Designing a minibinder against a bacterial cupin domain

The target was a bacterial cupin domain-containing protein. Its site was a largely hydrophobic face of beta strands, bordered by loops and polar residues.

Target sequence: MNEFITPPNHVNFKAKRLFGEMGQIIDGSVAYVDLNGGGPIQRHTHEHNHLFIVTKGEARIEVGEETIIVKKDESYLVNGKVPHAVWNNCSSETVMIGISVKGL

Starting binder, 81 residues: NDDDDEQTIEFRPIGKLDDDDDDDDDDDDDLRIYELRIDNKINGKRQYYRLRIIVDDDEIVFKFFDSNGNVSVPITYKLVK

This is the structural model for those sequences.
Amino acid sequence: MNEFITPPNHVNFKAKRLFGEMGQIIDGSVAYVDLNGGGPIQRHTHEHNHLFIVTKGEARIEVGEETIIVKKDESYLVNGKVPHAVWNNCSSETVMIGISVKGL
Amino acid sequence: NDDDDEQTIEFRPIGKLDDDDDDDDDDDDDLRIYELRIDNKINGKRQYYRLRIIVDDDEIVFKFFDSNGNVSVPITYKLVK
Repeated sequence: MNEFITPPNHVNFKAKRLFGEMGQIIDGSVAYVDLNGGGPIQRHTHEHNHLFIVTKGEARIEVGEETIIVKKDESYLVNGKVPHAVWNNCSSETVMIGISVKGL
Repeated sequence: NDDDDEQTIEFRPIGKLDDDDDDDDDDDDDLRIYELRIDNKINGKRQYYRLRIIVDDDEIVFKFFDSNGNVSVPITYKLVK
């Protein structure tokens, strides 16, 4: 049963899993992030990588010492082993596609 | 004779409705096509995975291509308005 959820330590951030494992692709989700939404509040790490694609609005990705702005129709591949978090960077709703990809 | 496993991950746009360059309409509602390509060499075996993502104002479509080029049944998500 696929429902919208708010991941742990996220705020104003709802995501729905759209598909499961397909080889090296772990899953894909759509996320709706309201004003000031995002997470995790404490940046996290994991073994898989995240590809973020912004379809509406604008995202801000904190990754290591960098801050990356991902505008509508742009994308960014986050190395999951680097502490990171993602936030809505605009004054309206941001919509993203998140693809989790296995590393080696 | 595998020396090292390796993986290349590539994501880029691969097409739009106006890719023939003679459409001068605004781009707000253009169809955008992206492709995620994963090229693995693991234990001497090369495997390719492709995920094509097709986005417009109304929906997102995912098409998967396995190592043999077979295409899965597309997954469609209707965007919330």

The binder laid five strands against this face. All structures and binding outcomes here were predicted by computer, and none was measured. Each candidate was built on the baseline, meaning the best design so far, and its changes were dropped unless it replaced that baseline.

Candidate 1 combined L36->F, F62->Y, I75->Q and Y77->F. On the target, the old leucine touched I25 and L51, the phenylalanine L18, F19 and I97, and the isoleucine F19, while the tyrosine hydrogen-bonded to Y32. Computed binding went down. Binder F77 lacked the hydroxyl for that bond and Y62 retained only target F19, either of which could have contributed.

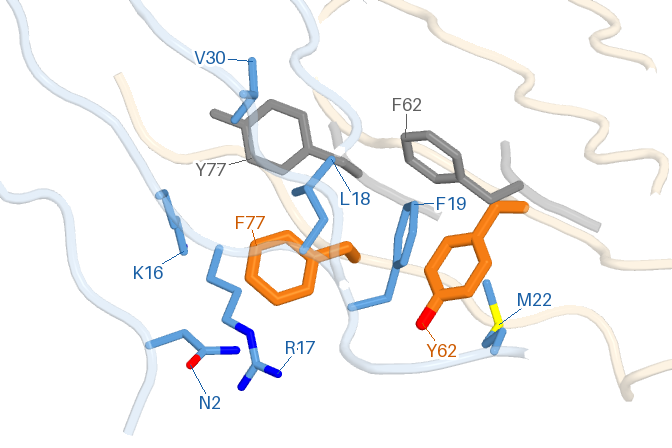
Y77->F and F62->Y near target K16, L18 and F19, with old side chains gray, new ones orange and target residues blue. The close-ups each come from a single predicted structure, whose polar contacts are dashed; the text goes by what most predictions agree on, which may be fewer bonds.

Candidate 2 carried D2->E, G15->E, S72->I and V80->P. Only V80 had appreciable contact, packing against target Y32 and bonding to it through the backbone. The prediction was about level. Proline, which has no backbone NH, kept the packing and lost the bond, suggesting that this bond mattered little.

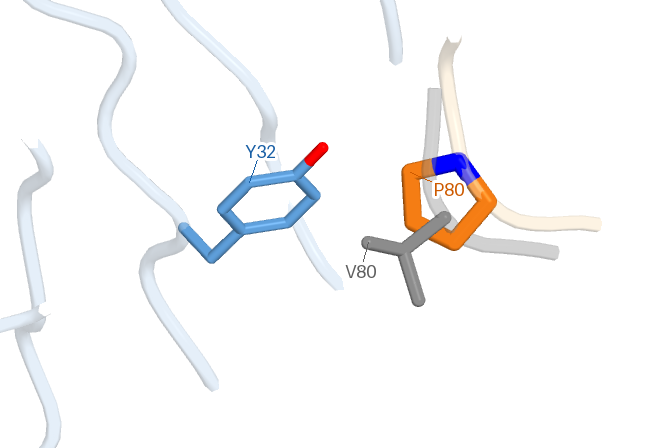
V80->P beside target Y32.

Candidate 3 made I9->Q, I75->L, Y77->F and L79->I. Binder I9 rested on target L77, I75 on target F19, and Y77 bonded to target Y32, which L79 grazed. It came out far behind in the prediction. No reliable pose emerged, so lost hydrophobic packing at 9 and the missing hydroxyl at 77 were only plausible causes.

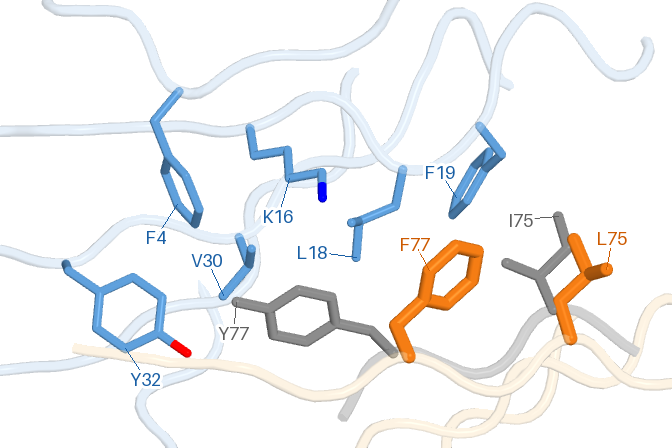
Y77->F and I75->L near target L18, F19 and Y32.

Candidate 4 tried E6->P, Q7->G, I53->F and F62->Y. Binder Q7 bonded to the backbone of target K102, E6 grazed target L104, and the binder's I53 and F62 faced the hydrophobic patch around target I97. Computed binding went down sharply, and the binder could not be placed with confidence. Proline and glycine both tend to destabilize strands, and the larger side chains may have crowded the interface.

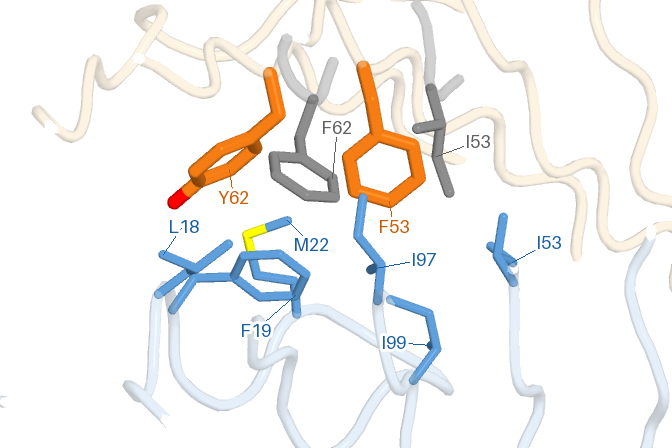
F62->Y and I53->F near target F19, I53 and I97.

Candidate 5 paired Y49->L with V80->P. Binder Y49 lay against target G23 and Q24, and V80 against target Y32. The pair was predicted to strengthen binding and became the baseline. Binder L49 now met target I25, a good match of aliphatic side chains. Since P80 had appeared in a neutral candidate, leucine seemed the likelier contributor, though it was never tested alone.

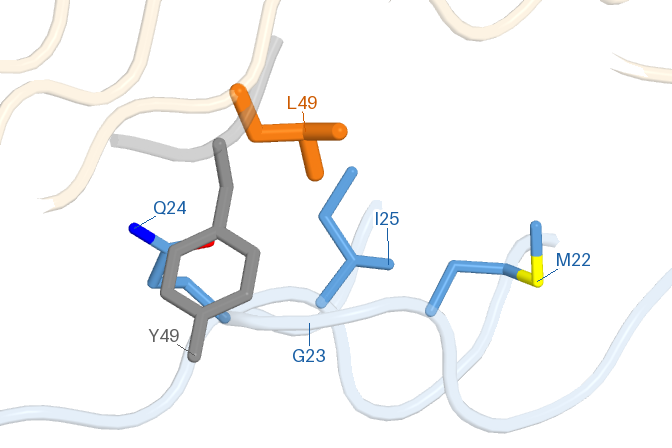
Y49->L beside target G23, Q24 and I25.

Candidate 6 introduced I42->V, I75->V and L79->K. The old residues respectively touched target L104, touched target F19 and grazed target Y32. It was superior by the score, and all three changes were carried forward. Binder V75 still reached target F19, V42 eased off target L104, and Y77 engaged target Y32 more steadily through packing and a hydrogen bond. The benefit may therefore have been indirect.

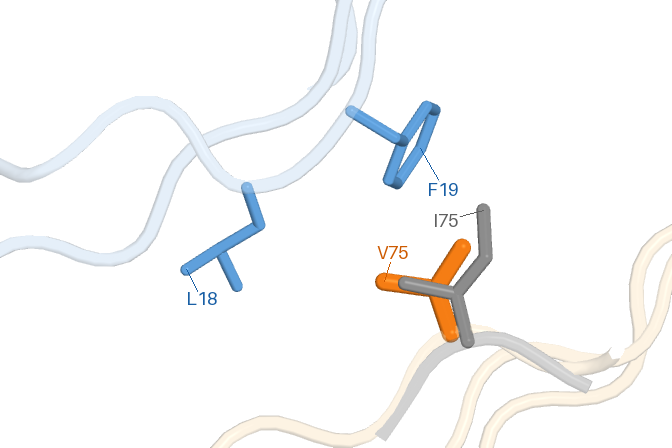
I75->V beside target L18 and F19.

Candidate 7 comprised Q7->E, L17->I, N40->E and I53->E. Binder Q7 held the backbone of target K102, N40 touched target Q24, L17 grazed target D73, and I53 lay near target I53 and I97. The set was predicted to weaken binding greatly and gave no trustworthy pose. Burying a glutamate beside those isoleucines would probably be costly.

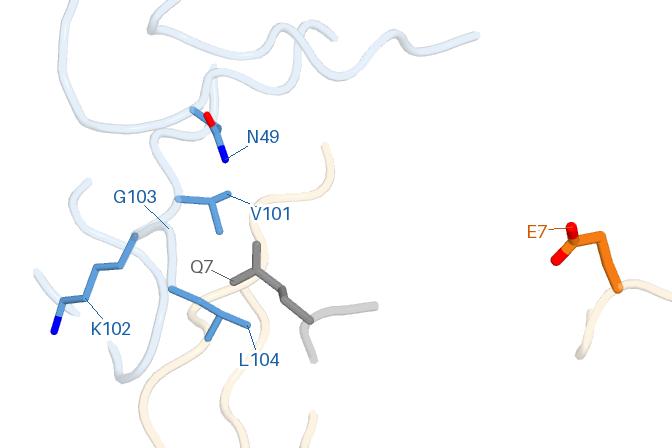
Q7->E near target K102, G103 and L104.

Candidate 8 made R32->Y and V73->K. Binder R32 formed a salt bridge with target D73 but also sat near the positive target K72, while V73 had no steady contact. Computed binding was essentially unchanged. The new tyrosine leaned on target K72, so relief of repulsion may have offset the lost bridge.

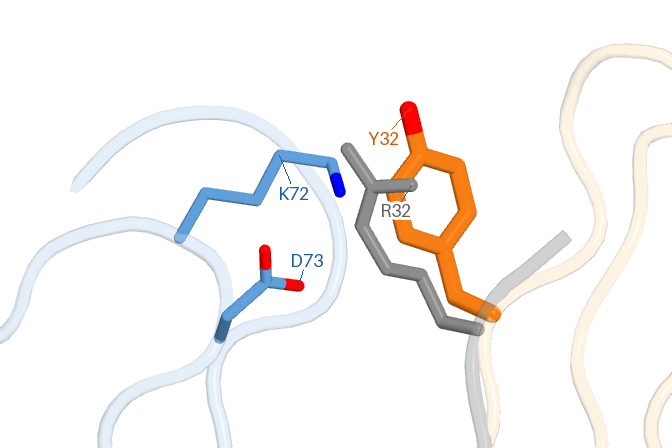
R32->Y beside target K72 and D73.

Candidate 9 brought Q7->D, F11->M, Q47->W and L49->N. Binder Q7 bonded to target K102, F11 covered target I53, E74 and S75, Q47 bonded to target Q24, and L49 met target I25. It was far inferior by the score. Binder D7 and N49 made no steady contact, while M11 shifted to target L51 and W47 to target G23. The loss probably reflected several anchors loosening together.

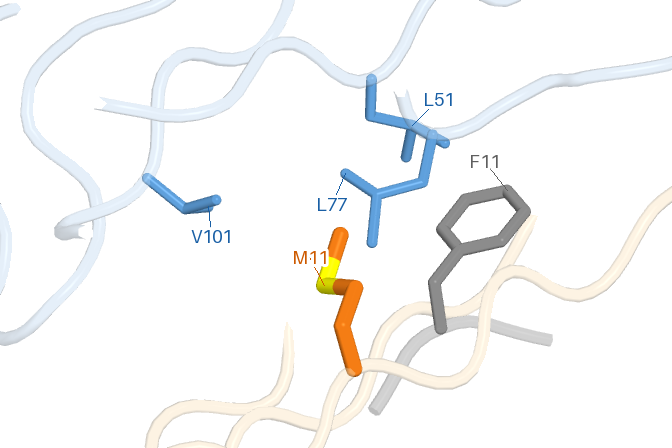
F11->M near target L51, L77 and V101.

Candidate 10 combined D30->K, Y34->S, I38->T and L51->M. Binder Y34 covered target I53 and T55 and bonded to target D73, while I38 contacted target Q24, I25 and V101. The other two made only glancing contact. Computed binding went down steeply, leaving no dependable pose. Small polar residues at 34 and 38 may have left hydrophobic surface uncovered.

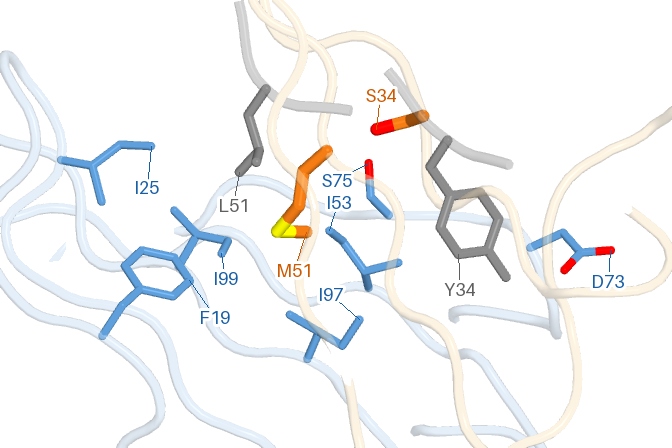
Y34->S and L51->M near target I25, I53, D73 and I99.

Candidate 11 carried R32->Y, N40->K and Y77->F. Before the changes, these residues bridged to target D73, touched target Q24 and bonded to target Y32, respectively. It came out behind in the prediction. Binder K40 added contact with target L104, but the new tyrosine only grazed the target, and F77 packed without the hydrogen bond. As in the earlier F77 candidates, the missing hydroxyl was a suspect.

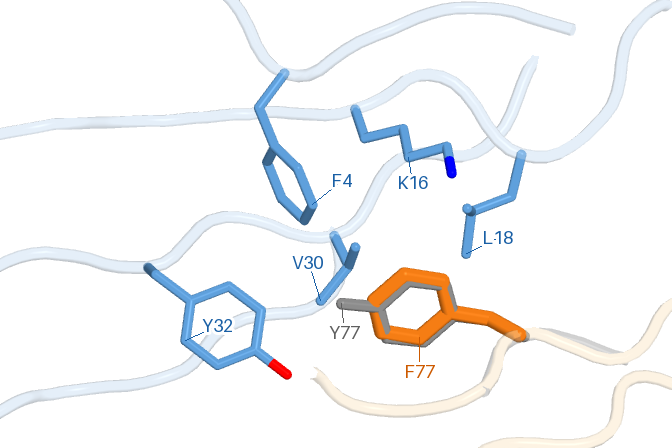
Y77->F among target F4, L18, V30 and Y32.

Candidate 12 tried F11->A, L51->V and F64->Q. Binder F11 covered target I53, E74 and S75, L51 grazed target I25 and I99, and F64 lay on target F19 and M22. These changes were predicted to diminish binding severely. Binder A11 kept target I53 and gained a backbone bond to target S75, while Q64 lost target F19. Removing two aromatic rings likely cost more than that bond repaid.

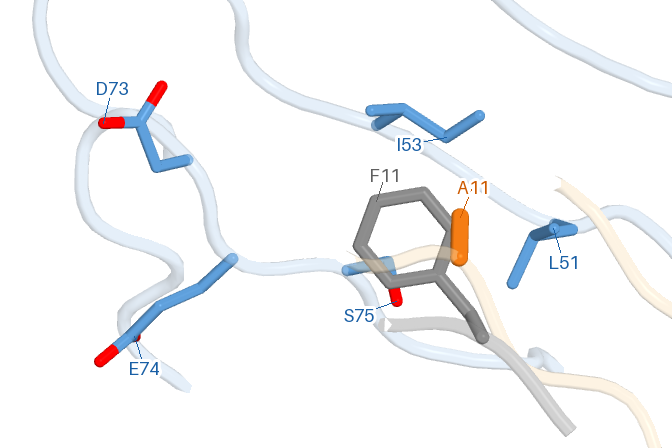
F11->A near target I53, E74 and S75.

Candidate 13 made E6->Y, R32->Y, N40->K and P74->E. Binder E6 grazed target L104, R32 paired with target D73, N40 touched target Q24, and P74 had no steady partner. Computed binding went up, making this the baseline. Binder K40 reached target L104 and bonded to the backbone of target G103, binder Y32 rested on target K72, and V73 met target M22. Lysine's reach may have helped, as may removing a proline from a strand.

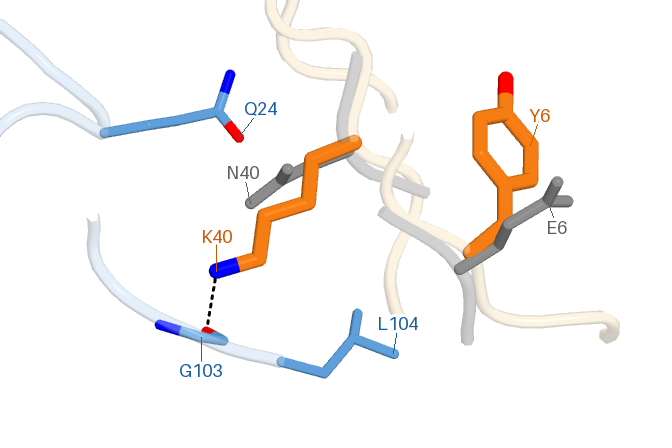
N40->K and E6->Y near target Q24, G103 and L104.

Candidate 14 paired Y32->R with Q47->S. The tyrosine lay on target K72, and the glutamine packed against target Q24 with a backbone bond. It finished about even in the prediction. Arginine restored both the salt bridge and the nearby like charge, and serine traded packing for another bond to target Q24. Both exchanges appeared roughly balanced.

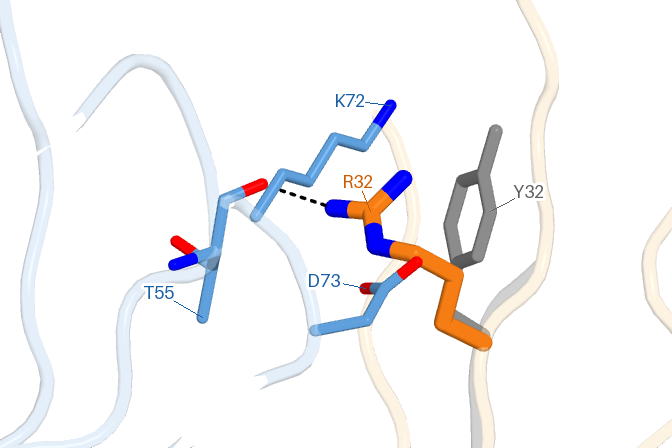
Y32->R near target T55, K72 and D73.

Candidate 15 introduced D2->P, P13->L, D29->N and D58->E. Binder P13 grazed target D73, and the three aspartates sat in loops without steady target contact. The set was predicted to boost binding and became the baseline. Binder L13 now packed against target D73, while the loop positions stayed uninvolved. That contact, or a more regular strand without proline, could have explained the gain.

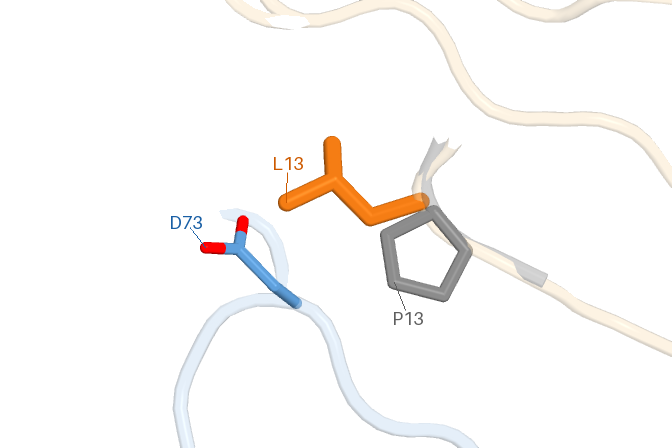
P13->L beside target D73.

Candidate 16 made Y32->L and I38->V. Binder Y32 touched target K72, while I38 covered target Q24, I25 and V101 and made a backbone bond to the first of them. It was inferior by the score. Valine lost that bond and target I25, and L32 moved onto target D73 as L13 left it. The shorter side chain at 38 may have underfilled its space.

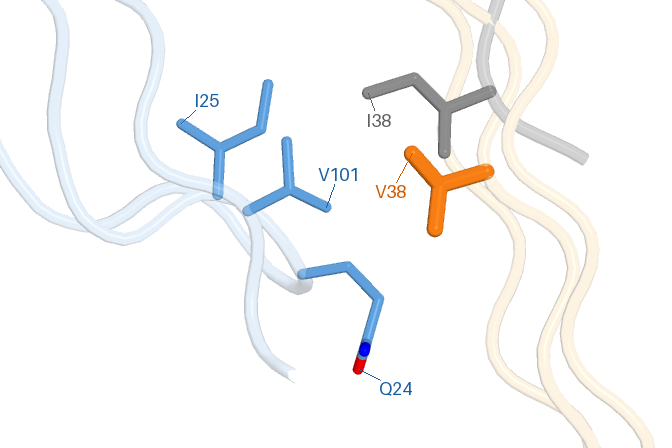
I38->V among target Q24, I25 and V101.

Candidate 17 combined F11->Y, I38->N, I53->F and Y77->M. Binder F11 lay on target I53, I38 on target I25 and V101, and Y77 bonded to target Y32, while the binder's I53 grazed target I97. It came out far behind in the prediction. Without a credible pose the cause was uncertain, though a polar residue at 38 and loss of the tyrosine at 77 echoed earlier setbacks.

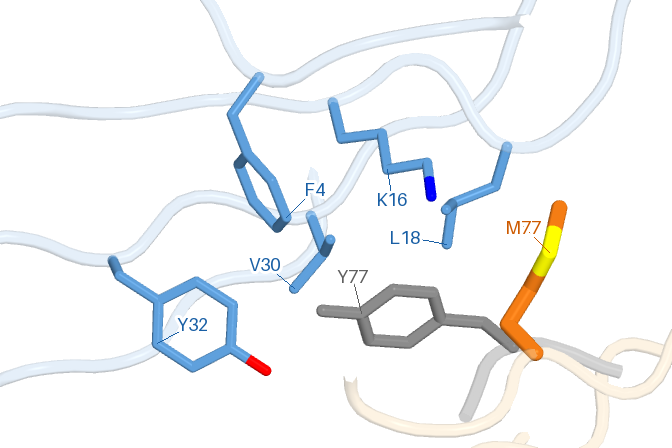
Y77->M near target F4, L18, V30 and Y32.

The best design overall was candidate 15, which also carried the changes from candidates 5, 6 and 13. It came out far ahead of the start in the prediction, with a confidently modelled interface.

Final binder: NPDDDYQTIEFRLIGKLDDDDDDDDDDDNDLYIYELRIDKKVNGKRQYLRLRIIVDDEEIVFKFFDSNGNVSVEVTYKKPK

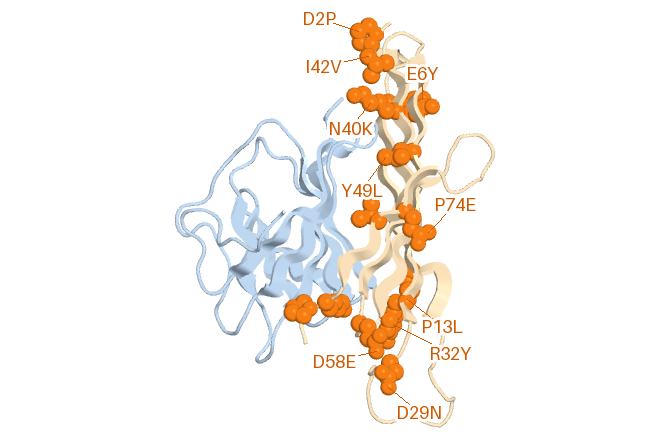
The final complex, with the target pale blue, the binder pale orange and side chains that differ from the start as orange spheres.

For this target, the predictions favored a broad hydrophobic sheet. It had aromatic rings at binder 11 over target I53 and at binder 62 and 64 around target F19, with isoleucine at 38 and leucine at 49 against target I25. Tyrosines at binder 34 and 77 combined packing with hydrogen bonds to target D73 and Y32. At the rim, the preferred designs used binder Q7 and K40 to bond to the backbone of target K102 and G103, and binder L13 to cover target D73. Binder 32 accepted either arginine or tyrosine.

The predictions went against candidates that shrank the hydrophobic anchors or made them polar, removed the hydroxyl at binder 77, replaced Q7, or put a charge or a ring at binder 53. Because every candidate bundled several changes, these preferences remained inferences about the individual positions.